Target, a bacterial ArsR-type helix-turn-helix protein or a domain of it: MIHKALSNKTRSDIMTWLKHPEDHFDEKPYLDQGLSFRTGICVGDIQAKSGLAQSVISSYLLTMQKAGLLESERIGKWTYYRRNEKQIKAFADYVQHQL

Starting binder, a nanobody numbered sequentially along its chain: QVQLQESGGGLVMTGGSLRLSCAVSGRTDDIFAMAWFRQAPGKEREFVSGMIWDSGSTYSADSVKDRFTISRDKTKNTVYLQMNSLKPEDTAVYYCAALKFYVDSSGRPTLKVAYWGQGTQVTVSS

In silico complex, binder last:
């Protein structure tokens, strides 16, 4: 339905943004705090880029983390999300063992 | 839960093409990847092609990677397998599968097929 299509598109966009965050976000505020894009992108920046309500984006991010697509790190009061590269690699390894 | 319905199978001549579809319904929130498997008569089921649900990254078995392409329509919640340059060796029942991570008793994540479709027959004739 329409809700699944919006969820699918938004979740796909998040994966795209987090694959090459330098193309979508400003790293200077992260560097100013001793962080980098390796930490991930904070929920607020992801929400701002999506244009959707923060509760909606937070729900998508949590769901994607539980599915194994994202991992998160809390630093102070802020939560940062990044692609779960280990689990993404695990899928490639899975298909090699099935072959 | 999740239901998978394959379609698009049939009889085709060597060198021909078919496109399989897998309609995905239910709760897909926790699906990590979608894949196609196949099982020829008297053989074990084998992996054909797979796609990570949200990123669209794809992987295919070496025997088909130049001929078969997995893709997805996000608006229809449908996964496709485009099969070109078909050979008699491709004759099999093709299954759509949804993969999830499970945590074993030691806390380690393990990737497993959580849901299977019913299958669709592909027959490639000489």
């Amino acid at each position: 339905m329409i809700h699944k299509a919006l969820s699918n598109k938004t979740r796909s966009d998040i994966m795209t943004w987090l694959k090459h965050p330098e193309d979508h976000f400003d790293e200077k505020p992260y560097l100013d705090q001793g962080l980098s894009f390796r930490t991930g992108i904070c929920v607020g920046d992801i929400q701002a880029k999506s244009g959707l309500a923060q509760s909606v984006i937070s729900s998508y991010l949590l769901t994607m983390q539980k599915a194994g697509l994202l991992e998160s790190e809390r630093i102070g009061k802020w939560t940062y999300y990044r692609r779960n590269e280990k689990q993404i690699k695990a899928f490639a390894d899975y298909v090699q063992h099935q072959l | 839960q999740v239901q998978l319905q394959e379609s698009g199978g049939g009889l085709v001549m060597t060198g021909g093409s078919l496109r399989l579809s897998c309609a995905v319904s239910g709760r897909t929130d926790d699906i990590f990847a979608m894949a196609w498997f196949r099982q020829a008569p008297g053989k074990e089921r084998e992996f054909v092609s797979g796609m990570i649900w949200d990123s669209g990254s794809t992987y295919s078995a070496d025997s088909v990677k130049d001929r078969f392409t997995i893709s997805r329509d996000k608006t229809k919640n449908t996964v496709y397998l485009q099969m070109n340059s078909l050979k008699p060796e491709d004759t099999a029942v093709y299954y759509c599968a949804a993969l999830k991570f499970y945590v074993d008793s030691s806390g380690r994540p393990t990737l497993k097929v959580a849901y299977w479709g019913q299958g669709t027959q592909v027959t490639v004739s000489s």

The site is mostly helical, spanning the target's Lys4 to Lys19, Thr63 to Leu69, and Arg83 to Leu99. All structures and binding outcomes here come from computation, not from the lab. Each variant changes the binder and is compared with the reference, the best design so far, which is initially the starting nanobody.

## Variant 1

Q: Would the binder bind better or worse after Tyr59Leu?

A: Far worse, the prediction says. Tyr59 in CDR2 rests against the target's Phe91 and Ala92. The variant cannot be placed reliably, but leucine may lack the reach and flat face that this patch suits.

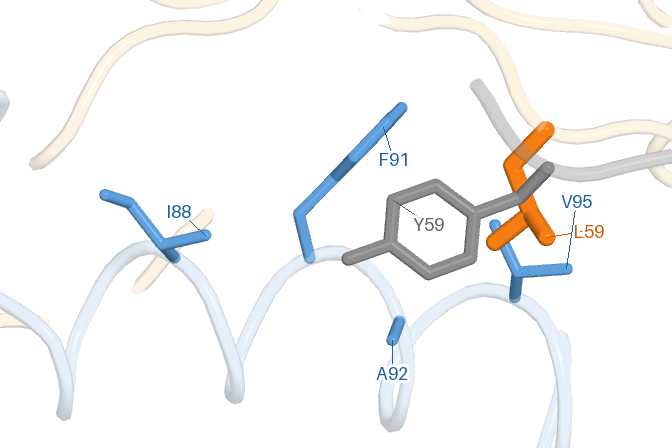
Tyr59Leu near target Phe91 and Ala92, with the old side chain gray, the new one orange and target residues blue. Only one of the repeated predictions is pictured each time, with dashes for its possible hydrogen bonds; the text goes by what most predictions agree on, which may be fewer bonds.

## Variant 2

Q: Is it true that Phe32Ile/Asp54Glu binds more poorly than the reference?

A: Yes, predicted binding is much poorer. Phe32 in CDR1 nestles among the target's Gly68, Leu69, Gln87, Ile88 and Phe91, while Asp54 in CDR2 forms a salt bridge with target Arg11. No dependable binding mode emerges, and either the lost ring or the longer acid could be responsible.

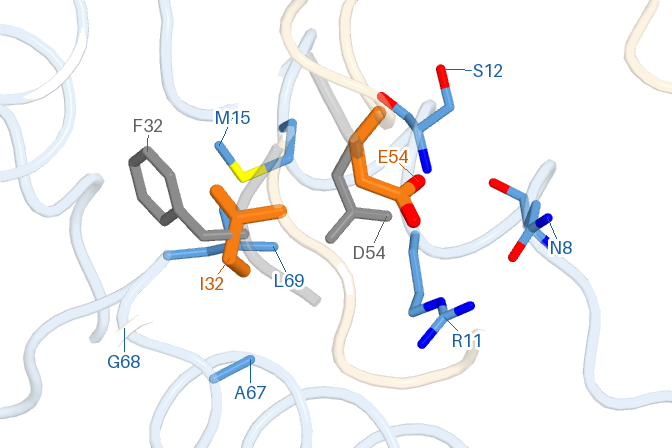
Phe32Ile/Asp54Glu with target Arg11, Gly68 and Leu69.

## Variant 3

Q: Does Ala33Leu bind less or more avidly than the reference?

A: Much less avidly, as modelled. Ala33 in CDR1 sits directly against target Phe91. The variant's position is uncertain, but a methyl group may be all that fits here.

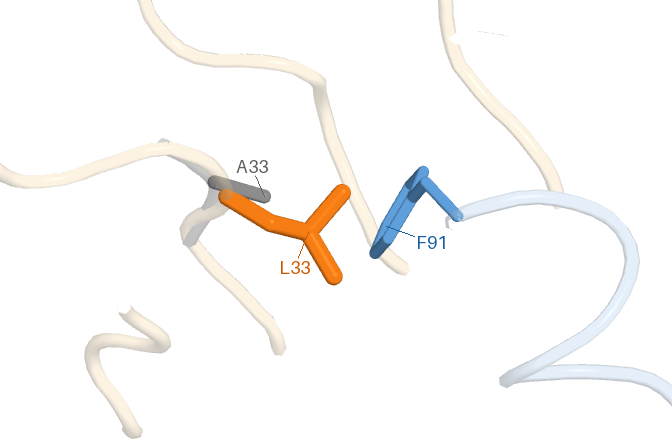
Ala33Leu laid onto the earlier design's pose, beside target Phe91.

## Variant 4

Q: Could Ile52Leu/Asp54Glu boost binding?

A: No, a large reduction is predicted. Ile52 in CDR2 contacts the target's Ile88 and Phe91, and Asp54 lies against its Arg11, Met64 and Leu69. Both changes preserve chemistry while altering shape. With no trustworthy arrangement to inspect, their effects cannot be separated.

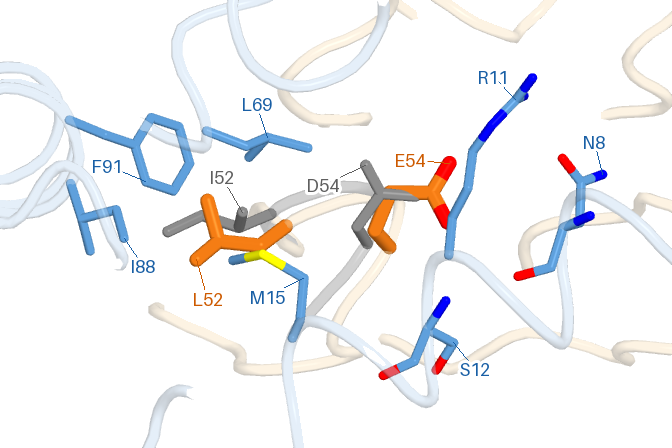
Ile52Leu/Asp54Glu with target Arg11, Leu69, Ile88 and Phe91.

## Variant 5

Q: Is Tyr59Ser expected to increase affinity?

A: No, a decrease is expected, and the binder's placement becomes doubtful. Serine keeps a hydroxyl but is probably too small to cover the target's Phe91 and Ala92. Why it costs less than leucine is unclear.

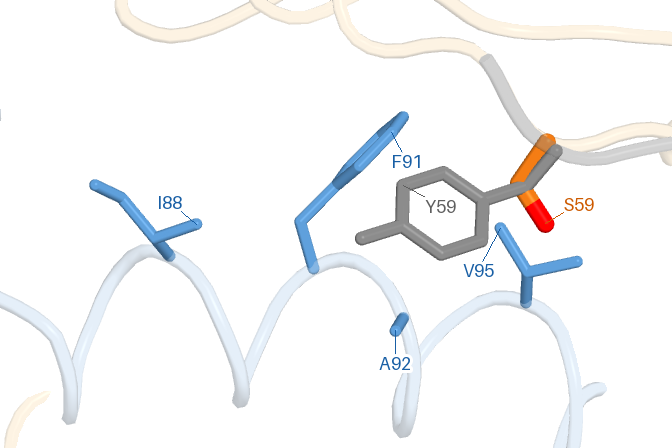
Tyr59Ser near target Phe91 and Ala92.

## Variant 6

Q: Does Phe32Trp/Phe101Leu weaken or strengthen binding?

A: It greatly weakens predicted binding, leaving no credible complex. Tryptophan may crowd the space Phe32 fills between the target's Leu69 and Ile88. Leucine also removes the CDR3 ring that lies on target Gln87 and Ala90, so the cause is unresolved.

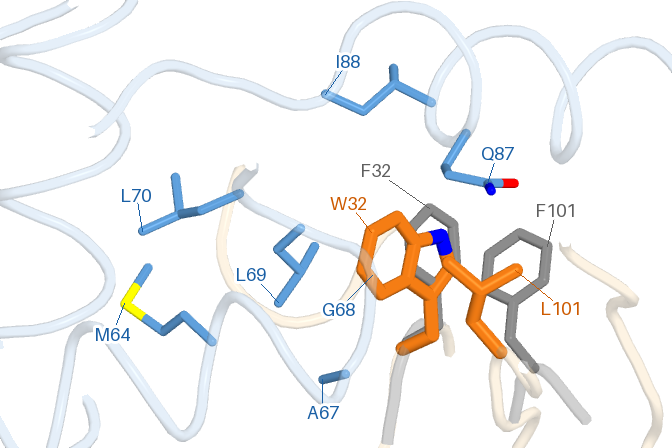
Phe32Trp/Phe101Leu laid onto the earlier design's pose, near target Leu69, Gln87 and Ile88.

## Variant 7

Q: Would the binder bind better or worse after Asp54Glu/Pro109Arg?

A: Far worse, by prediction, with no settled orientation. Pro109 in CDR3 touches target Gln87, and arginine brings bulk, charge and a looser backbone. Every variant carrying Glu54 has fared badly, which suggests a poor fit by target Arg11, but it never appears alone.

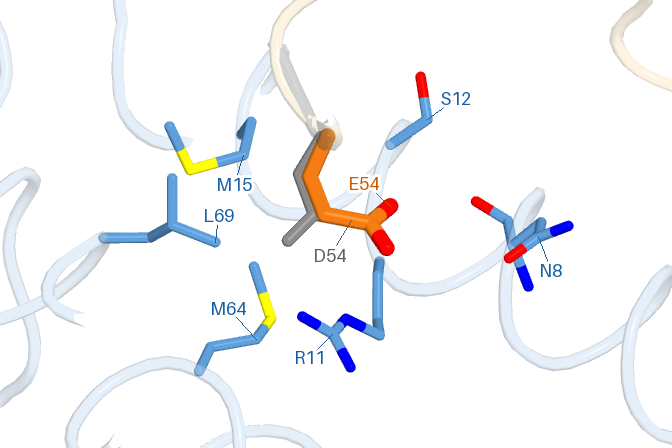
The Asp54Glu change laid onto the earlier design's pose, near target Arg11, Met64 and Leu69.

## Variant 8

Q: Is it true that Asp54Gln binds more poorly than the reference?

A: Yes, according to the model, which cannot position it with confidence. Neutral glutamine cannot form the salt bridge with target Arg11, and its flexible chain perhaps offers too little packing against target Met64 and Leu69 to compensate.

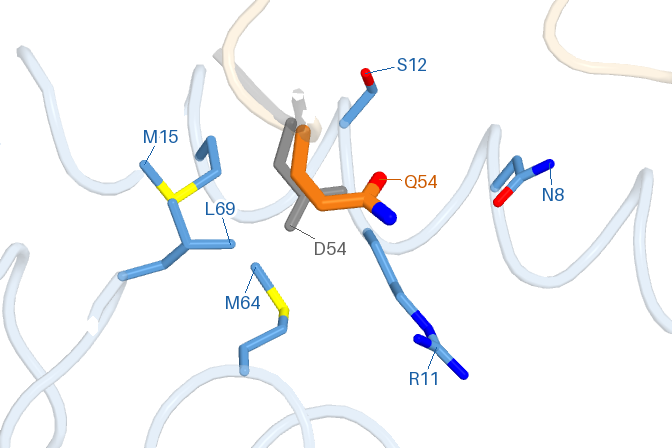
Asp54Gln near target Arg11, Met64 and Leu69.

## Variant 9

Q: Does Ser55Gly bind less or more avidly than the reference?

A: More avidly, as computed. Ser55 in CDR2 leans on target Met15, whereas glycine only grazes it. Contacts do not explain the gain, though glycine may let the loop turn with less strain. This variant becomes the reference.

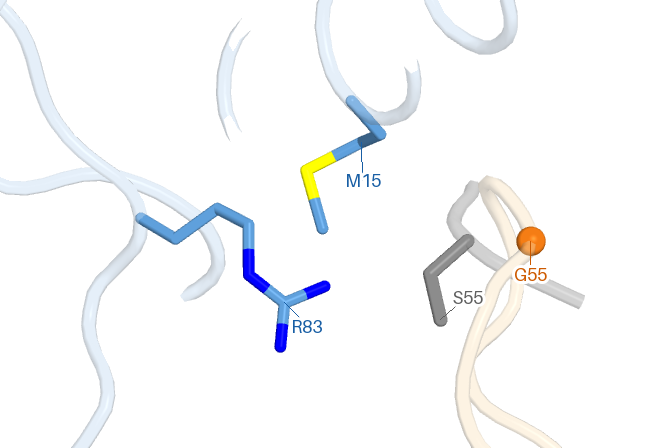
Ser55Gly with target Met15 and Arg83.

## Variant 10

Q: Could Gly55Ser/Tyr59Arg boost binding?

A: No, it is predicted to reduce binding. Ser55 again leans on target Met15, and Arg59 keeps tyrosine's contacts with target Phe91, Ala92 and Val95. Elsewhere, the binder's Pro109 closes in on target Gln87, while its Arg72 loses a hydrogen bond to target Asn8. Undoing the glycine probably contributes, so arginine's share is unknown.

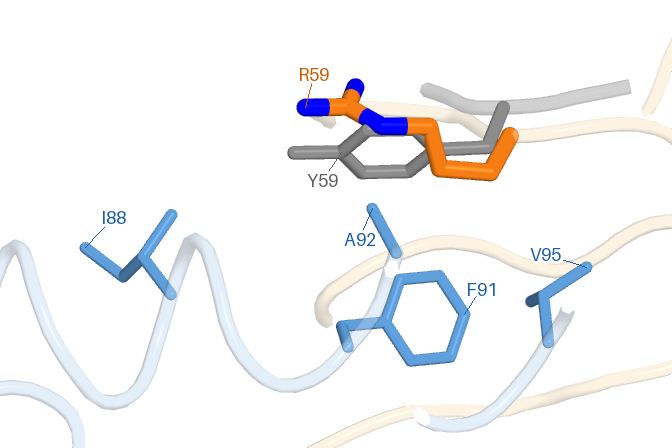
The Tyr59Arg change beside target Phe91, Ala92 and Val95.

## Variant 11

Q: Is Gly50Phe expected to increase affinity?

A: No, a steep decrease is expected. Gly50 in CDR2 just brushes target Phe91. The variant finds no convincing fit, plausibly because an added ring takes space that the target's ring needs.

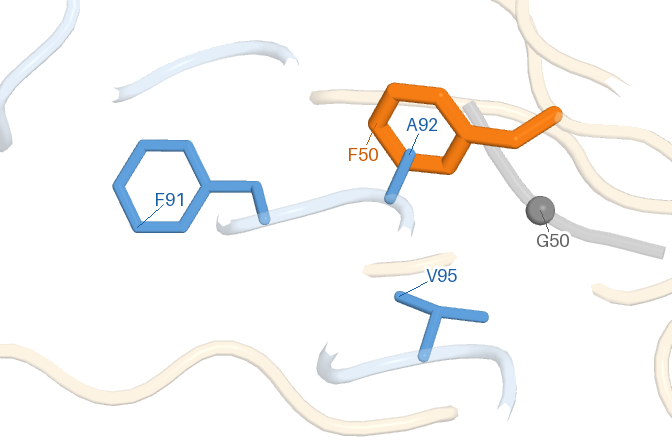
Gly50Phe near target Phe91, Ala92 and Val95.

## Variant 12

Q: Does Ile52Leu weaken or strengthen binding?

A: It strengthens predicted binding. Leucine keeps the contacts with target Ile88 and Phe91 and also reaches target Leu69, while the binder's Gly56 backbone gains a hydrogen bond to target Lys19. Branching farther from the backbone seems to suit this hydrophobic patch. That points to Glu54 as the trouble in variant 4, although that design also had Ser55. Leu52 joins Gly55 in the reference.

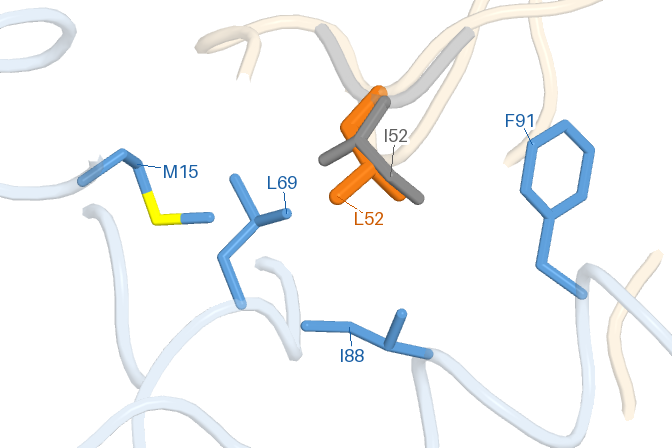
Ile52Leu among target Leu69, Ile88 and Phe91.

## Variant 13

Q: Would the binder bind better or worse after Asp30Ile?

A: Worse, the model suggests. Either residue at this CDR1 position only skims target Ala67, but the binder's neighboring Asp29 loses contact with target Thr63. A branched, hydrophobic side chain may unsettle the loop while burying little surface.

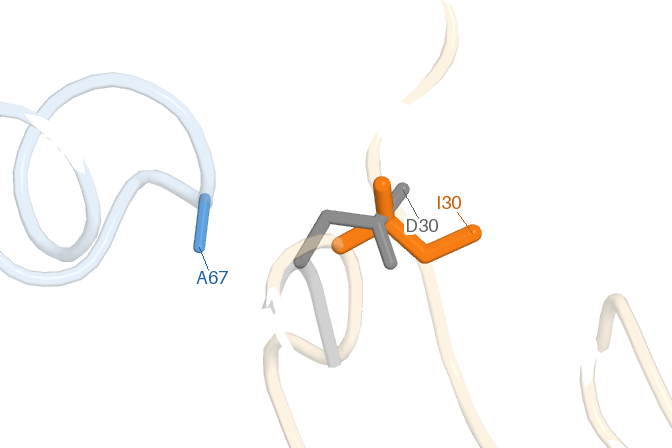
Asp30Ile near target Ala67.

## Variant 14

Q: Is it true that Asp30Ser binds more poorly than the reference?

A: No, predicted binding is comparable. Contact with target Ala67 stays marginal, and new hydrogen bonds from the binder's Ser57 and Lys74 to target Arg83 and Ser12, respectively, bring no clear gain. A small polar residue seems sufficient here, charged or not. The reference keeps Asp30.

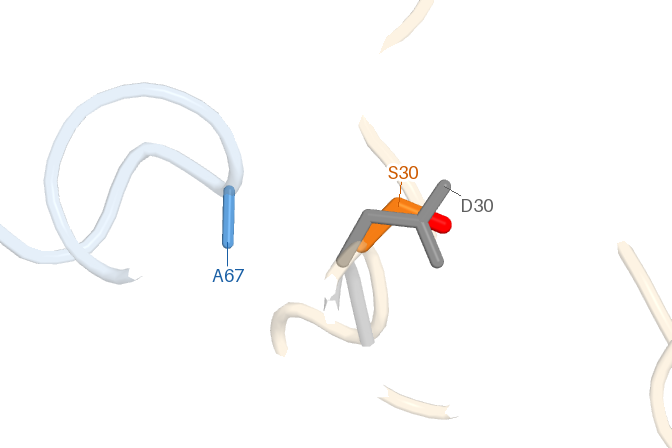
Asp30Ser near target Ala67.

## Variant 15

Q: Does Asp54Ala bind less or more avidly than the reference?

A: Far less avidly, by prediction. Alanine touches target Met15 but gives up the salt bridge and the packing against target Arg11, Met64 and Leu69. A hydrogen bond gained between binder Lys74 and target Ser12 does not offset this. The position apparently needs a side chain that engages Arg11 and its surroundings.

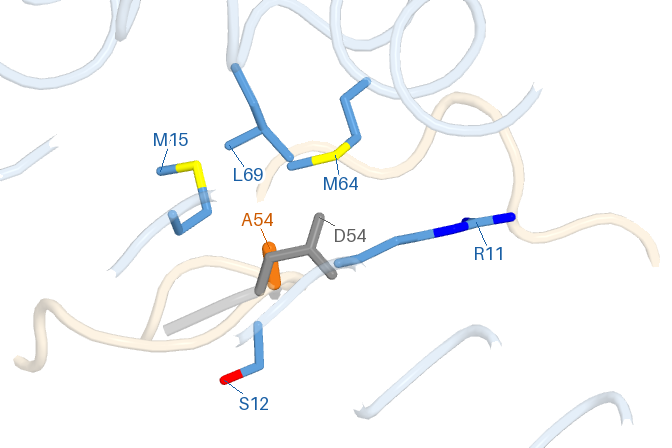
Asp54Ala with target Arg11, Met15, Met64 and Leu69.

## Variant 16

Q: Could Ala33Trp boost binding?

A: No, predicted binding drops sharply and the docking becomes unreliable. An aromatic partner for target Phe91 sounds attractive, but alanine already touches that ring. As with leucine, lack of room is the likely explanation.

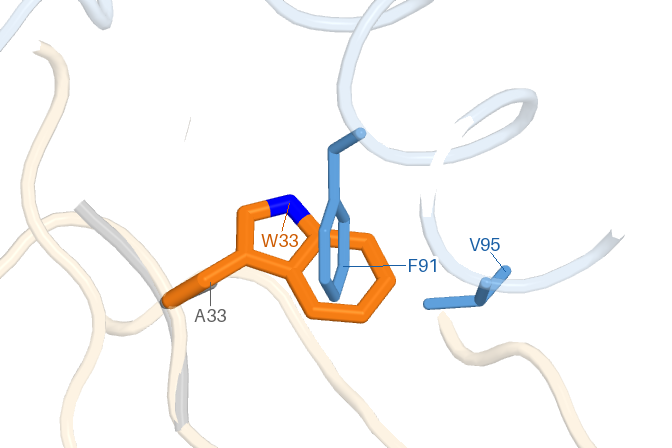
Ala33Trp laid onto the earlier design's pose, near target Phe91 and Val95.

## Variant 17

Q: Is Phe32Ile/Met34Tyr expected to increase affinity?

A: No, a large decrease is expected, with no well-defined complex. Isoleucine removes the ring lodged among target Leu69, Ile88 and Phe91. Met34 in CDR1 hardly meets target Phe91 and typically points into a nanobody's core, where tyrosine could disturb the fold. Either change might account for the loss.

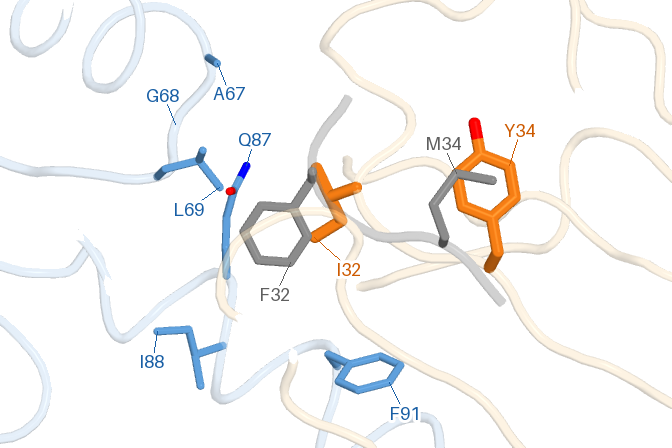
Phe32Ile/Met34Tyr with target Leu69, Ile88 and Phe91.

## Variant 18

Q: Does Asp54Tyr/Pro109Ser weaken or strengthen binding?

A: It strengthens binding, as modelled. Tyr54 trades the salt bridge for a hydrogen bond to target Arg11 and still lies against Arg11, Met64 and Leu69. Ser109 hydrogen-bonds to target Gln87, which proline by now only grazes. The binder's Gly56 backbone and Ser57 also gain hydrogen bonds to target Arg83. Credit cannot be divided between the changes, but position 54 evidently need not be acidic. Both are carried forward.

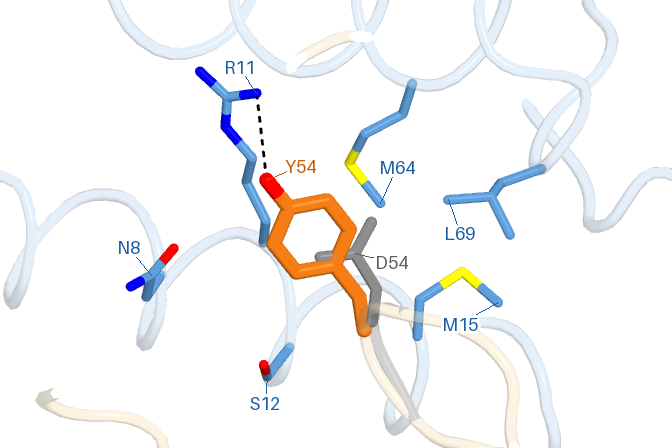
The Asp54Tyr change with target Arg11, Met64 and Leu69.

## The resulting design

The best design overall is variant 18: QVQLQESGGGLVMTGGSLRLSCAVSGRTDDIFAMAWFRQAPGKEREFVSGMLWYGGSTYSADSVKDRFTISRDKTKNTVYLQMNSLKPEDTAVYYCAALKFYVDSSGRSTLKVAYWGQGTQVTVSS

It carries Ile52Leu/Asp54Tyr/Ser55Gly/Pro109Ser and is predicted to bind far better than the starting nanobody, with a confidently modelled interface.

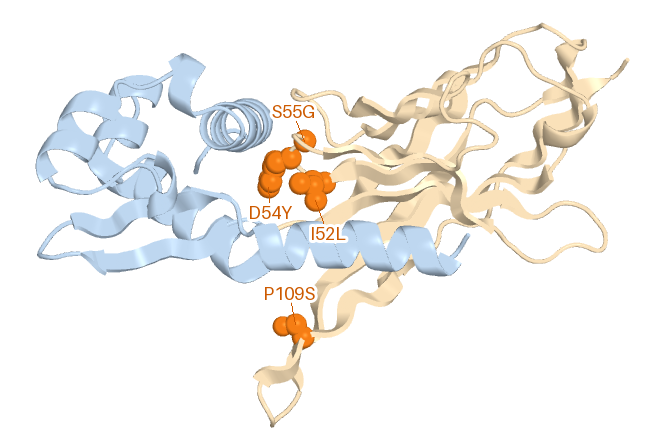
The whole final complex, with the target pale blue, the binder pale orange and side chains that differ from the start as orange spheres.

## What the target wants

The predictions favor a close hydrophobic fit around target Phe91, supplied by the binder's Phe32, Ala33, Leu52, Tyr59, Leu99 and Leu111. The binder's Phe47 and Phe101 extend that surface along the same helix. They favor a small residue at 33, glycine at 50, leucine at 52 and tyrosine at 59. Keeping Phe32 looks prudent, although it is only ever replaced alongside another change.

Around this core, the favored design has a flexible glycine at 55 and polar partners for the target's Arg11, Arg83 and Gln87. Position 54 does well with a side chain that both bonds to Arg11 and covers target Met64 and Leu69: aspartate, or tyrosine when accompanied by Ser109. Position 30 accepts aspartate or serine.

The models disfavor bulk at 33 or 50, leucine or serine at 59, isoleucine at 30, and alanine, glutamine and probably glutamate at 54.